# Reading a nanobody interface on an ABM domain-containing protein

The target is an ABM domain-containing protein from Malaciobacter.

Target sequence: MKTTVFIFATLHPKKDSFEKVSEIIKSIIDNTRKEVGCIEFNLYEDFEKKKLYLYEQWRDELSITKHFTYDYTLKAIANLKDYQEKETDVIKMKKIK

Starting nanobody, numbered sequentially along the chain: QVQLQESGGGLVQPGGSLRLSCSASGSIYRIEIMGWYRQALGKQRELVANIIEDGTAKYIDSVKGRFTISRDNAKNMVYLQMNSLKPEDTAVYFCNAFLTIREGSNRLHIYWGQGTQVTVSS

The two are predicted to dock like this:
């Protein structure tokens, strides 16, 4: 049985890299939203604390795995390496209500 | 708590071959995706190849037919066999992994190795 999966991801920009991290994620939004398995892929900011978040919904686990195999996704992950204090937190969630 | 260690880099002449290895150690339950990236001097890090747990692999066009990625899930190893090497393949090669650290975890972790230098020069 395929079960929709939600992702909450937290990005950790270095000091003075907030805008750069934001731009890197923005560069893949259109392509990500075109993926057959992508239901939602939205970037949010806490402008007061300079934090960036992704809220995502995928058709199933395989769709998430496929997302992480596409060249634009992997390019973004590689480009983020120099601008983050630590790697992105990726949390899989299920909807309960 | 997880470390990725590359090995097998070196100096080789054009047309030569190298085999890179990457070992993942530490608290690992399951590695979803392993991959090889490279970064040439003055350039951004780029994907070379990746491989998911079932053995399905993807390559960038410039290495197709010359490079082969493979993995040993029991040993948490990934390999990159590089044949017919060209000067443009010169770069630091990095191992990357997407993994979970315990059974039942909902968290996906991303790790990078420190890199191994590959130089293709006469």
């Amino acid at each position: 049985m395929k079960t929709t999966v939600f992702i909450f991801a937290t990005l950790h920009p270095k000091k003075d890299s907030f805008e750069k991290v934001s731009e890197i994620i923005k560069s893949i939004i259109d392509n990500t939203r075109k993926e057959v398995g992508c239901i939602e892929f939205n970037l949010y900011e806490d402008f007061e604390k300079k934090k960036l978040y992704l809220y995502e919904q995928w058709r199933d686990e395989l769709s998430i795995t496929k997302h992480f195999t596409y060249d634009y996704t992997l390019k973004a992950i590689a480009n983020l390496k120099d601008y983050q204090e630590k790697e992105t937190d990726v949390i899989k969630m299920k909807k309960i209500k | 708590q997880v470390q990725l260690q590359e090995s097998g880099g070196g100096l080789v002449q054009p047309g030569g071959s190298l085999r890179l290895s990457c070992s993942a150690s530490g608290s690992i339950y399951r590695i979803e995706i392993m991959g090889w990236y490279r970064q040439a001097l003055g350039k951004q890090r780029e994907l070379v190849a990746n491989i998911i747990e079932d053995g399905t692999a993807k390559y960038i066009d410039s290495v197709k037919g010359r490079f082969t990625i493979s993995r040993d899930n029991a040993k948490n190893m990934v390999y990159l066999q590089m044949n017919s090497l060209k000067p443009e393949d010169t770069a630091v090669y990095f191992c990357n992994a997407f993994l979970t650290i315990r059974e039942g975890s909902n968290r996906l972790h991303i790790y990078w190795g420190q890199g191994t230098q590959v130089t293709v020069s006469s």

All structures and binding effects described here are computed predictions; none has been measured.

## The CDR loops at the target surface

What does the nanobody substitution I110F do in CDR3?

Prediction: computed binding holds steady. I110 only grazes target E87, whereas the phenylalanine rests against target F68. Meanwhile, binder W112 loses its hydrogen bond to target E87, so the effects may cancel. The starting nanobody remains the parent sequence, the best design so far.

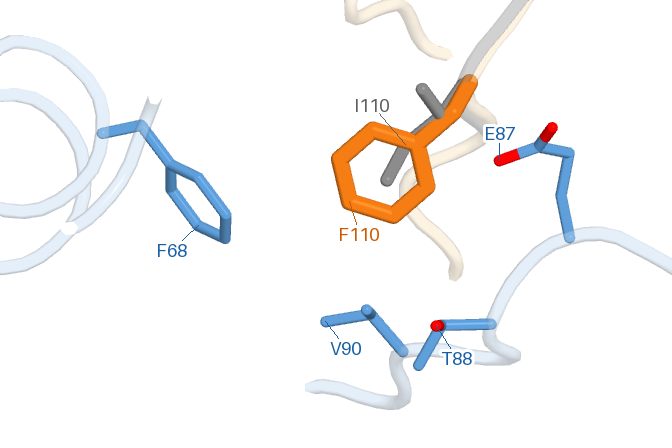
I110F near target F68, E87 and V90, with the old side chain gray, the new one orange and target residues blue. In every panel, a dashed line is a polar contact in that particular model; only those that persist from model to model count as bonds in the text.

How does I33L in CDR1 fare with L108Y in CDR3?

Prediction: computed binding is essentially unchanged, and neither substitution is kept. L33 holds target F68 but lets go of T65. Y108 trades target F68 for I7 and K92, preserving the backbone hydrogen bond with target V90. Binder F98 and W112 lose touch with target I77 and A78, respectively.

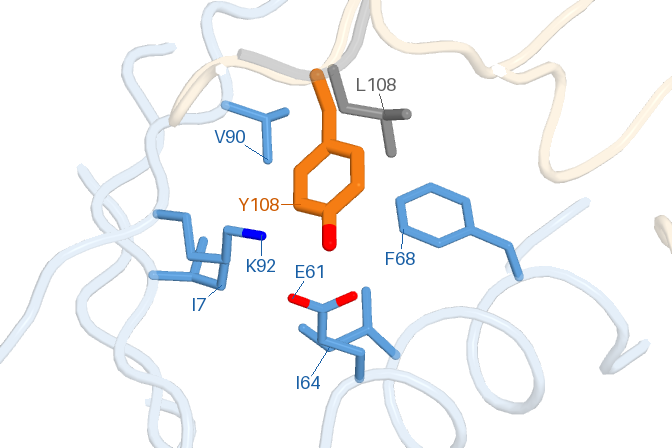
L108Y among target I7, F68, V90 and K92.

What happens with N50D in CDR2 and R107H in CDR3?

Prediction: a large predicted loss, so the parent sequence stays. N50 sits at the edge of target F68, T69 and L74, and R107 lies against target I91. The candidate cannot be placed reliably on the target. A negative charge beside that largely nonpolar patch could be costly, but H107 may also contribute.

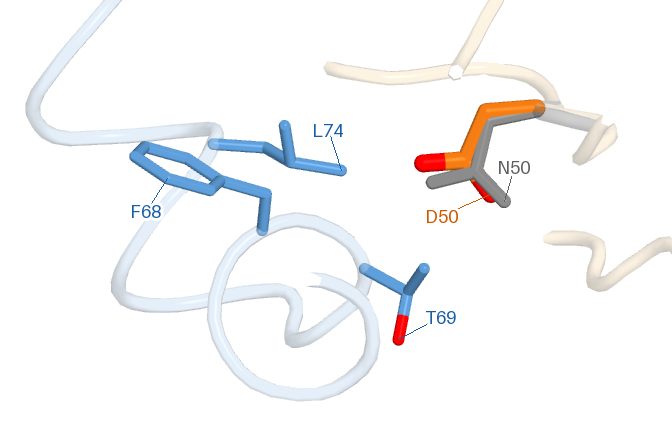
N50D laid onto the parent sequence's pose, near target F68, T69 and L74.

Does R30K in CDR1 matter?

Prediction: no appreciable change in computed binding. Neither arginine nor lysine makes a lasting contact with the target, and the positive charge is conserved. R30 stays.

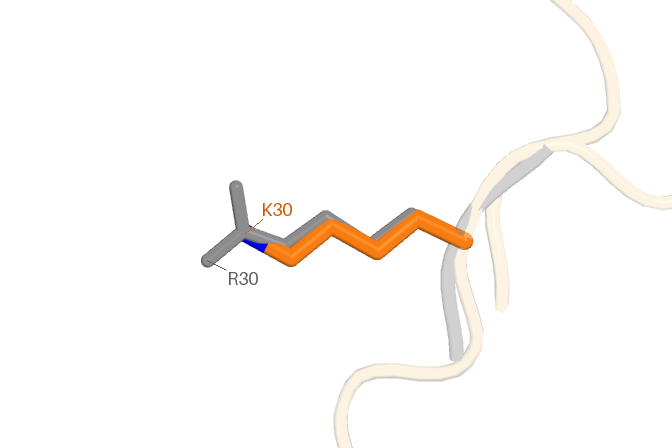
R30K, with no target residue close enough to draw.

What about N50M in CDR2 together with L108Y?

Prediction: this pair is predicted to boost binding and becomes the parent sequence. Where N50 only brushed the surface, the longer, nonpolar M50 settles against target T69 in a helix. Y108 leaves target F68 and reaches K92, keeping its backbone hydrogen bond with target V90. Binder F98 and W112 again lose target I77 and A78. Since L108Y was neutral alongside I33L, methionine is a plausible contributor, though neither substitution is tested alone.

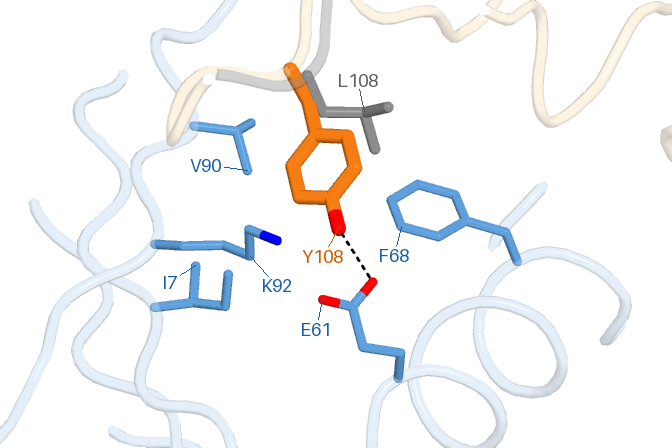
L108Y beside target I7, F68, V90 and K92.

What comes of removing a CDR1 charge with E32Q?

Prediction: computed binding stays level. Neither glutamate nor glutamine engages the target consistently here, and the substitution is set aside.

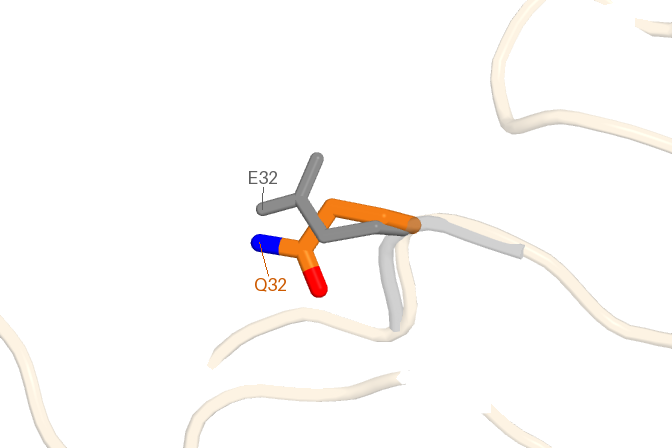
E32Q, with no target residue within drawing range.

## The target strand and the helix around F68

How does a candidate carrying K58T in CDR2 and Y108W compare?

Prediction: computed binding goes down, and both are dropped. K58 hydrogen-bonds to the backbone of target T69, which the shorter threonine scarcely reaches. W108 retains the tyrosine's contacts with target V90 and K92 and adds I64. The missing hydrogen bond is a likely cost, though tryptophan's bulk could matter too.

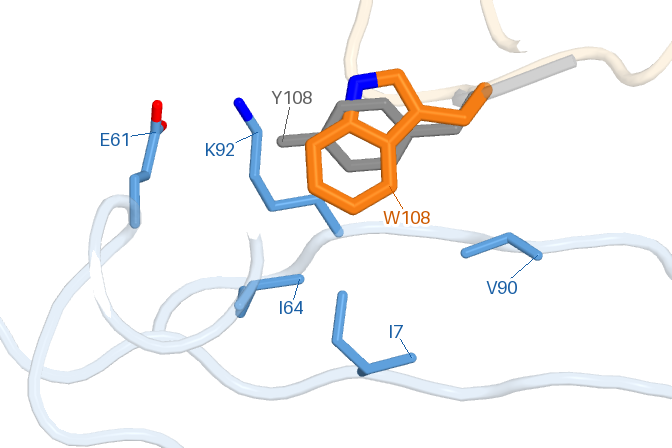
Y108W near target I64, V90 and K92.

What if M50N is combined with E103P in CDR3?

Prediction: the pair is predicted to diminish binding sharply and is not kept. Position 50 exchanges packing against target T69 for a hydrogen bond to the backbone of target F68. Position 103 has no stable target contact either way, but proline restricts the backbone and might distort CDR3. Either substitution could be responsible.

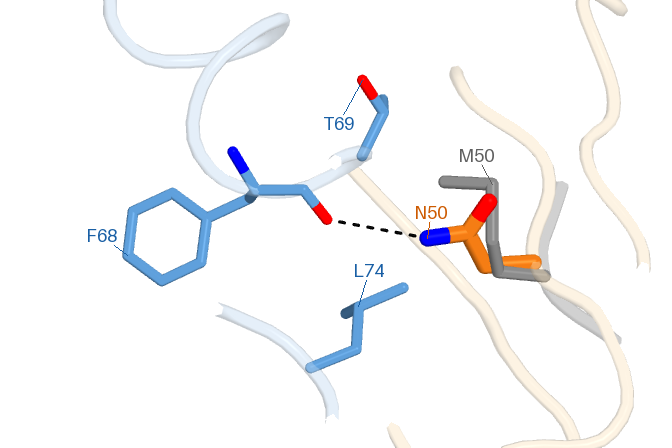
M50N beside target F68, T69 and L74.

What does R107M do on its own?

Prediction: little difference in computed binding, so R107 remains. Methionine keeps arginine's contact with target I91 and adds D89, suggesting that the positive charge is dispensable. Nearby, binder S105 gains a backbone hydrogen bond to target K92 while binder N106 loses part of its hold there, and binder Y108 reaches target I64.

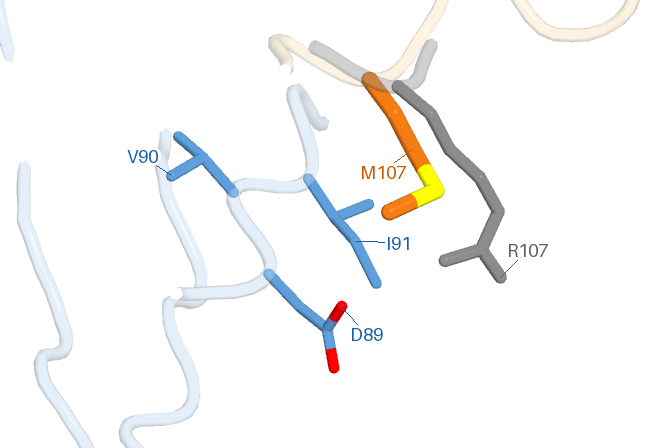
R107M alongside target D89, V90 and I91.

Where do K58S and Y108N lead?

Prediction: to a steep predicted loss, leaving the parent sequence in place. No dependable bound arrangement emerges, so the new contacts are unknown. Serine may be too short to replace lysine's hydrogen bond to target T69, and asparagine offers much less surface than tyrosine to target V90 and K92.

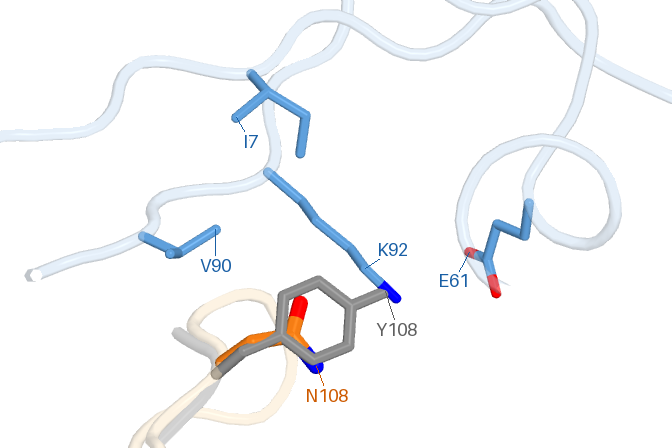
Y108N with target I7, V90 and K92.

How do the CDR3 substitutions F98L and S105T perform?

Prediction: computed binding falls, and the candidate is discarded. L98 still leans on target F68, as phenylalanine did, and T105 skims target K92 just as serine did. These contacts do not explain the loss.

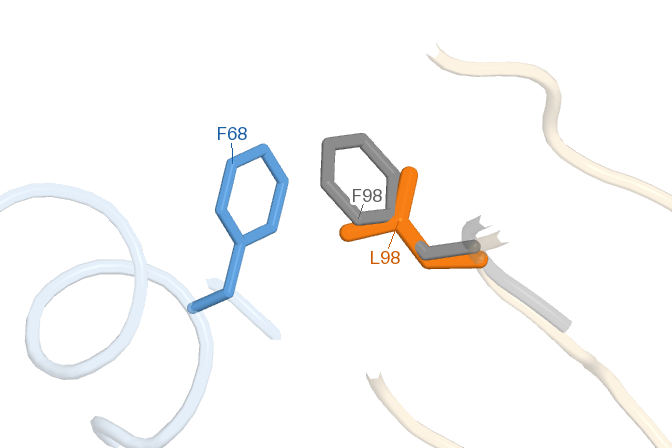
F98L next to target F68.

And F98V paired with R107I?

Prediction: computed binding goes far down, so neither carries forward. V98 hardly reaches target F68, and I107 only brushes target V90 and I91, where arginine sat firmly against I91. Both replacements are shorter and branch near the backbone, which may keep them from spanning these gaps.

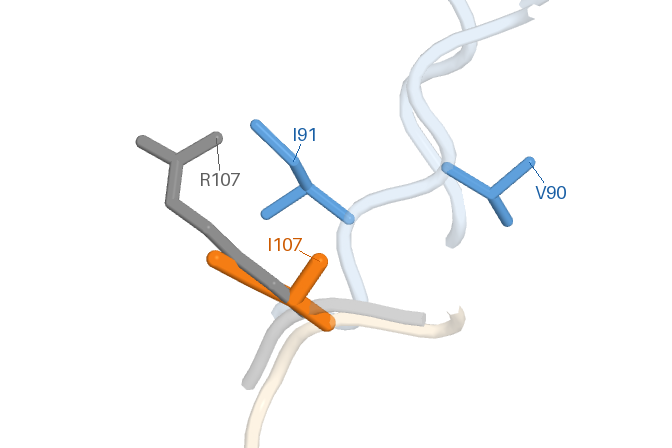
R107I facing target V90 and I91.

## CDR3 near target F68 and I77

What is the effect of E32Q with I110M?

Prediction: a predicted gain, and both enter the parent sequence. Position 32 still has no steady partner. I110 lay against target E87 in the preceding parent sequence, whereas M110 meets target I77, a natural nonpolar match for flexible methionine. Because E32Q alone was neutral in the same background, I110M probably drives the gain.

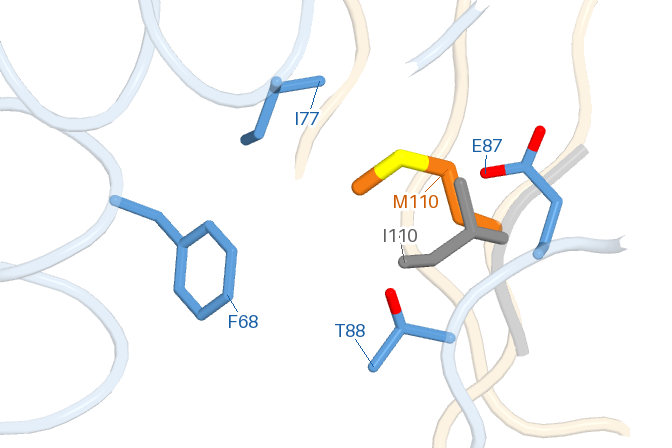
I110M among target F68, I77 and E87.

What follows from F98L plus M110D?

Prediction: binding is predicted to diminish greatly, and the parent sequence stands. F98 and M110 had covered target F68 and I77, but this candidate has no trustworthy placement. Putting a short, charged aspartate against that hydrophobic surface is a plausible cause.

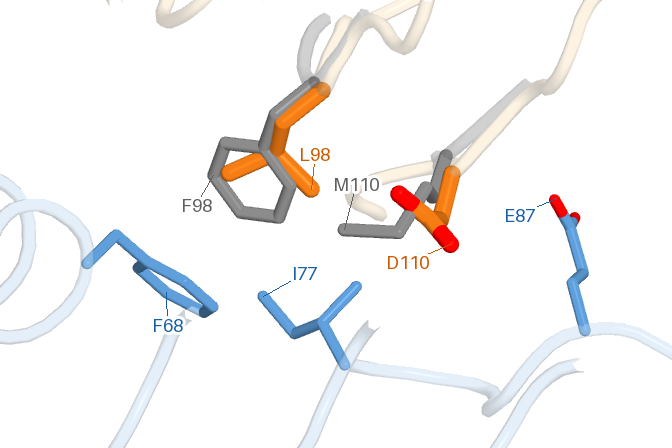
M110D and F98L with target F68, I77 and E87.

What does F98L do alone?

Prediction: computed binding barely moves, and F98 is retained. Leucine preserves the contact with target F68, so an aromatic ring seems optional. This points to M110D in the previous candidate. It also casts suspicion on S105T in the earlier pairing, although that candidate had a different parent sequence.

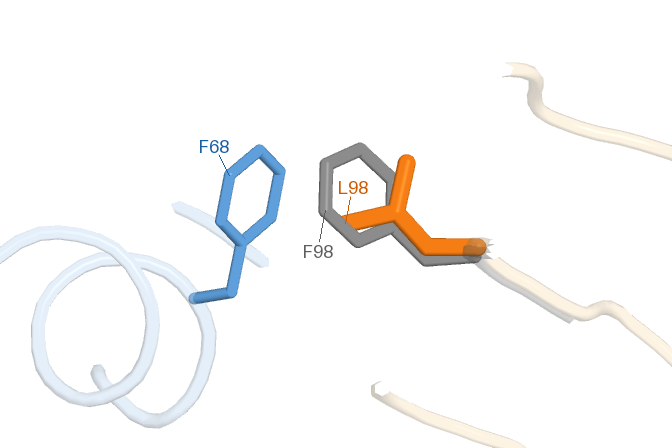
F98L beside target F68.

## CDR1 and CDR2 along target T65 to T69

What happens when I33V trims a CDR1 side chain?

Prediction: computed binding goes up, and V33 joins the parent sequence. Valine touches target F68 just as isoleucine did, while binder M50 gains target L74 and binder I52 gains target T69. The smaller side chain may let neighboring CDR2 settle closer to the target.

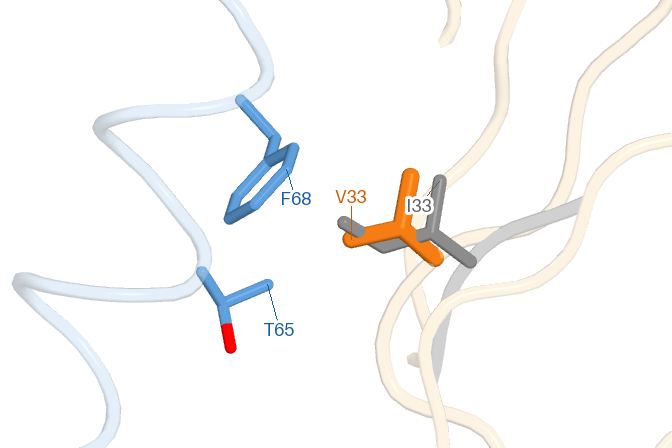
I33V near target T65 and F68.

How do I52A and A57T in CDR2 combine with I101L in CDR3?

Prediction: together they give a predicted gain, and all are carried forward. I52 lay against target T65 and T69, while alanine only grazes T69. Positions 57 and 101 have no persistent target contact before or after. Elsewhere, binder Q32 now meets target T65, binder K58 hydrogen-bonds to the backbone of target T69, and binder S105 gains a backbone hydrogen bond to target K92. Less bulk may allow the loops to reseat, but no single substitution can take the credit.

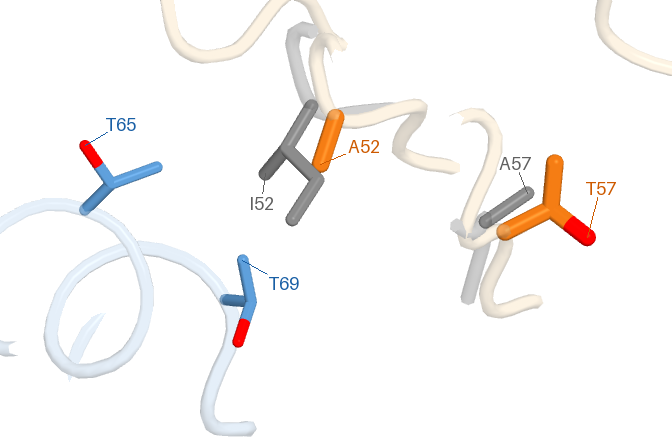
I52A and A57T with target T65 and T69.

What results from V33T together with N96Y and S105D in CDR3?

Prediction: a large predicted loss, and none is kept. Polar T33 loosens valine's contact with target F68, and D105 loses serine's backbone hydrogen bond to target K92. Y96 presses against target I77, which asparagine only skimmed, while binder M110 loses that contact, suggesting competition for the same surface. Binder K58 trades its hydrogen bond to target T69 for packing against target D71. New contacts from binder Y37 to the backbone of target L74 and from binder Y108 to target I7 apparently do not compensate. The individual effects cannot be separated.

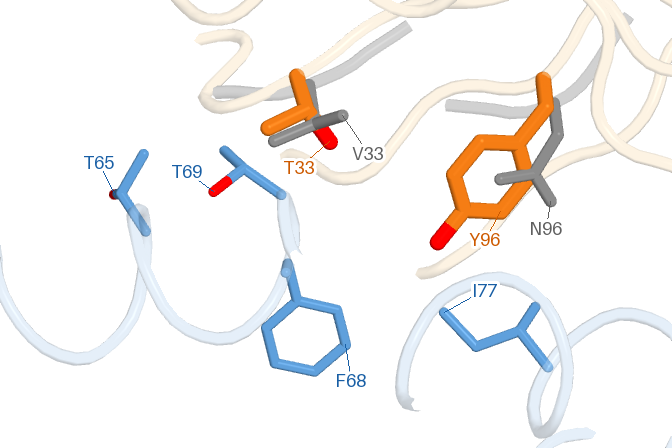
V33T and N96Y near target T65, F68, T69 and I77.

## The whole interface

The best design carries E32Q, I33V, N50M, I52A, A57T, I101L, L108Y and I110M. It shows a large predicted gain over the starting nanobody, and its interface is modelled with confidence.

Final sequence: QVQLQESGGGLVQPGGSLRLSCSASGSIYRIQVMGWYRQALGKQRELVAMIAEDGTTKYIDSVKGRFTISRDNAKNMVYLQMNSLKPEDTAVYFCNAFLTLREGSNRYHMYWGQGTQVTVSS

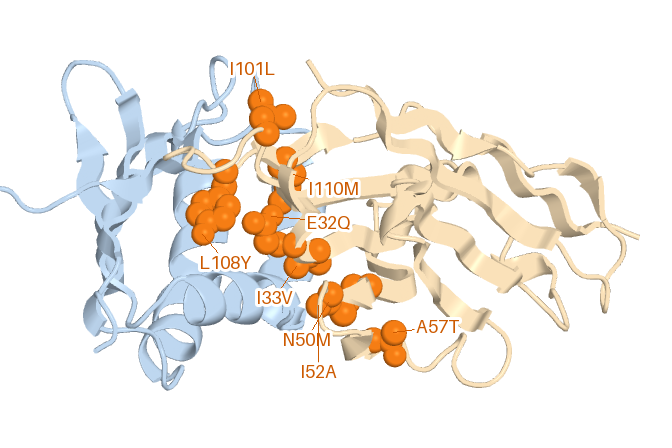
The final complex, with the target pale blue, the binder pale orange and side chains that differ from the start as orange spheres.

On the target's helical face, the predictions favor nonpolar side chains of the right size. Binder V33, F98 and M110 gather around target F68, with M110 also reaching target I77, while binder M50 covers target T69 and L74. Valine is preferred to isoleucine at binder position 33, and leucine is tolerated at 98. A small residue at 52 fits, at least alongside T57 and L101. Framework residues Y37, R45, L47 and W112 extend the interface over target L74, I77, A78 and K81, though they are never varied.

Along the target's strand, the favored design pairs backbone with backbone: binder N106 with target K92, and binder Y108 with target V90. A long side chain at binder position 107, arginine or methionine, lies over target I91, and a sizeable one such as tyrosine suits 108. Further hydrogen bonds run from binder K58 to the backbone of target T69 and from binder W112 to target E87.

The predictions argue most clearly against aspartate at binder position 110. They also disfavor candidates with aspartate or asparagine at 50, short polar residues at 58 or 108, valine at 98, threonine at 33 or proline at 103, although each of those losses involves other substitutions too. Overall, they favor a binder that covers target F68 and I77 with nonpolar side chains while keeping its hydrogen bonds to the target's backbone.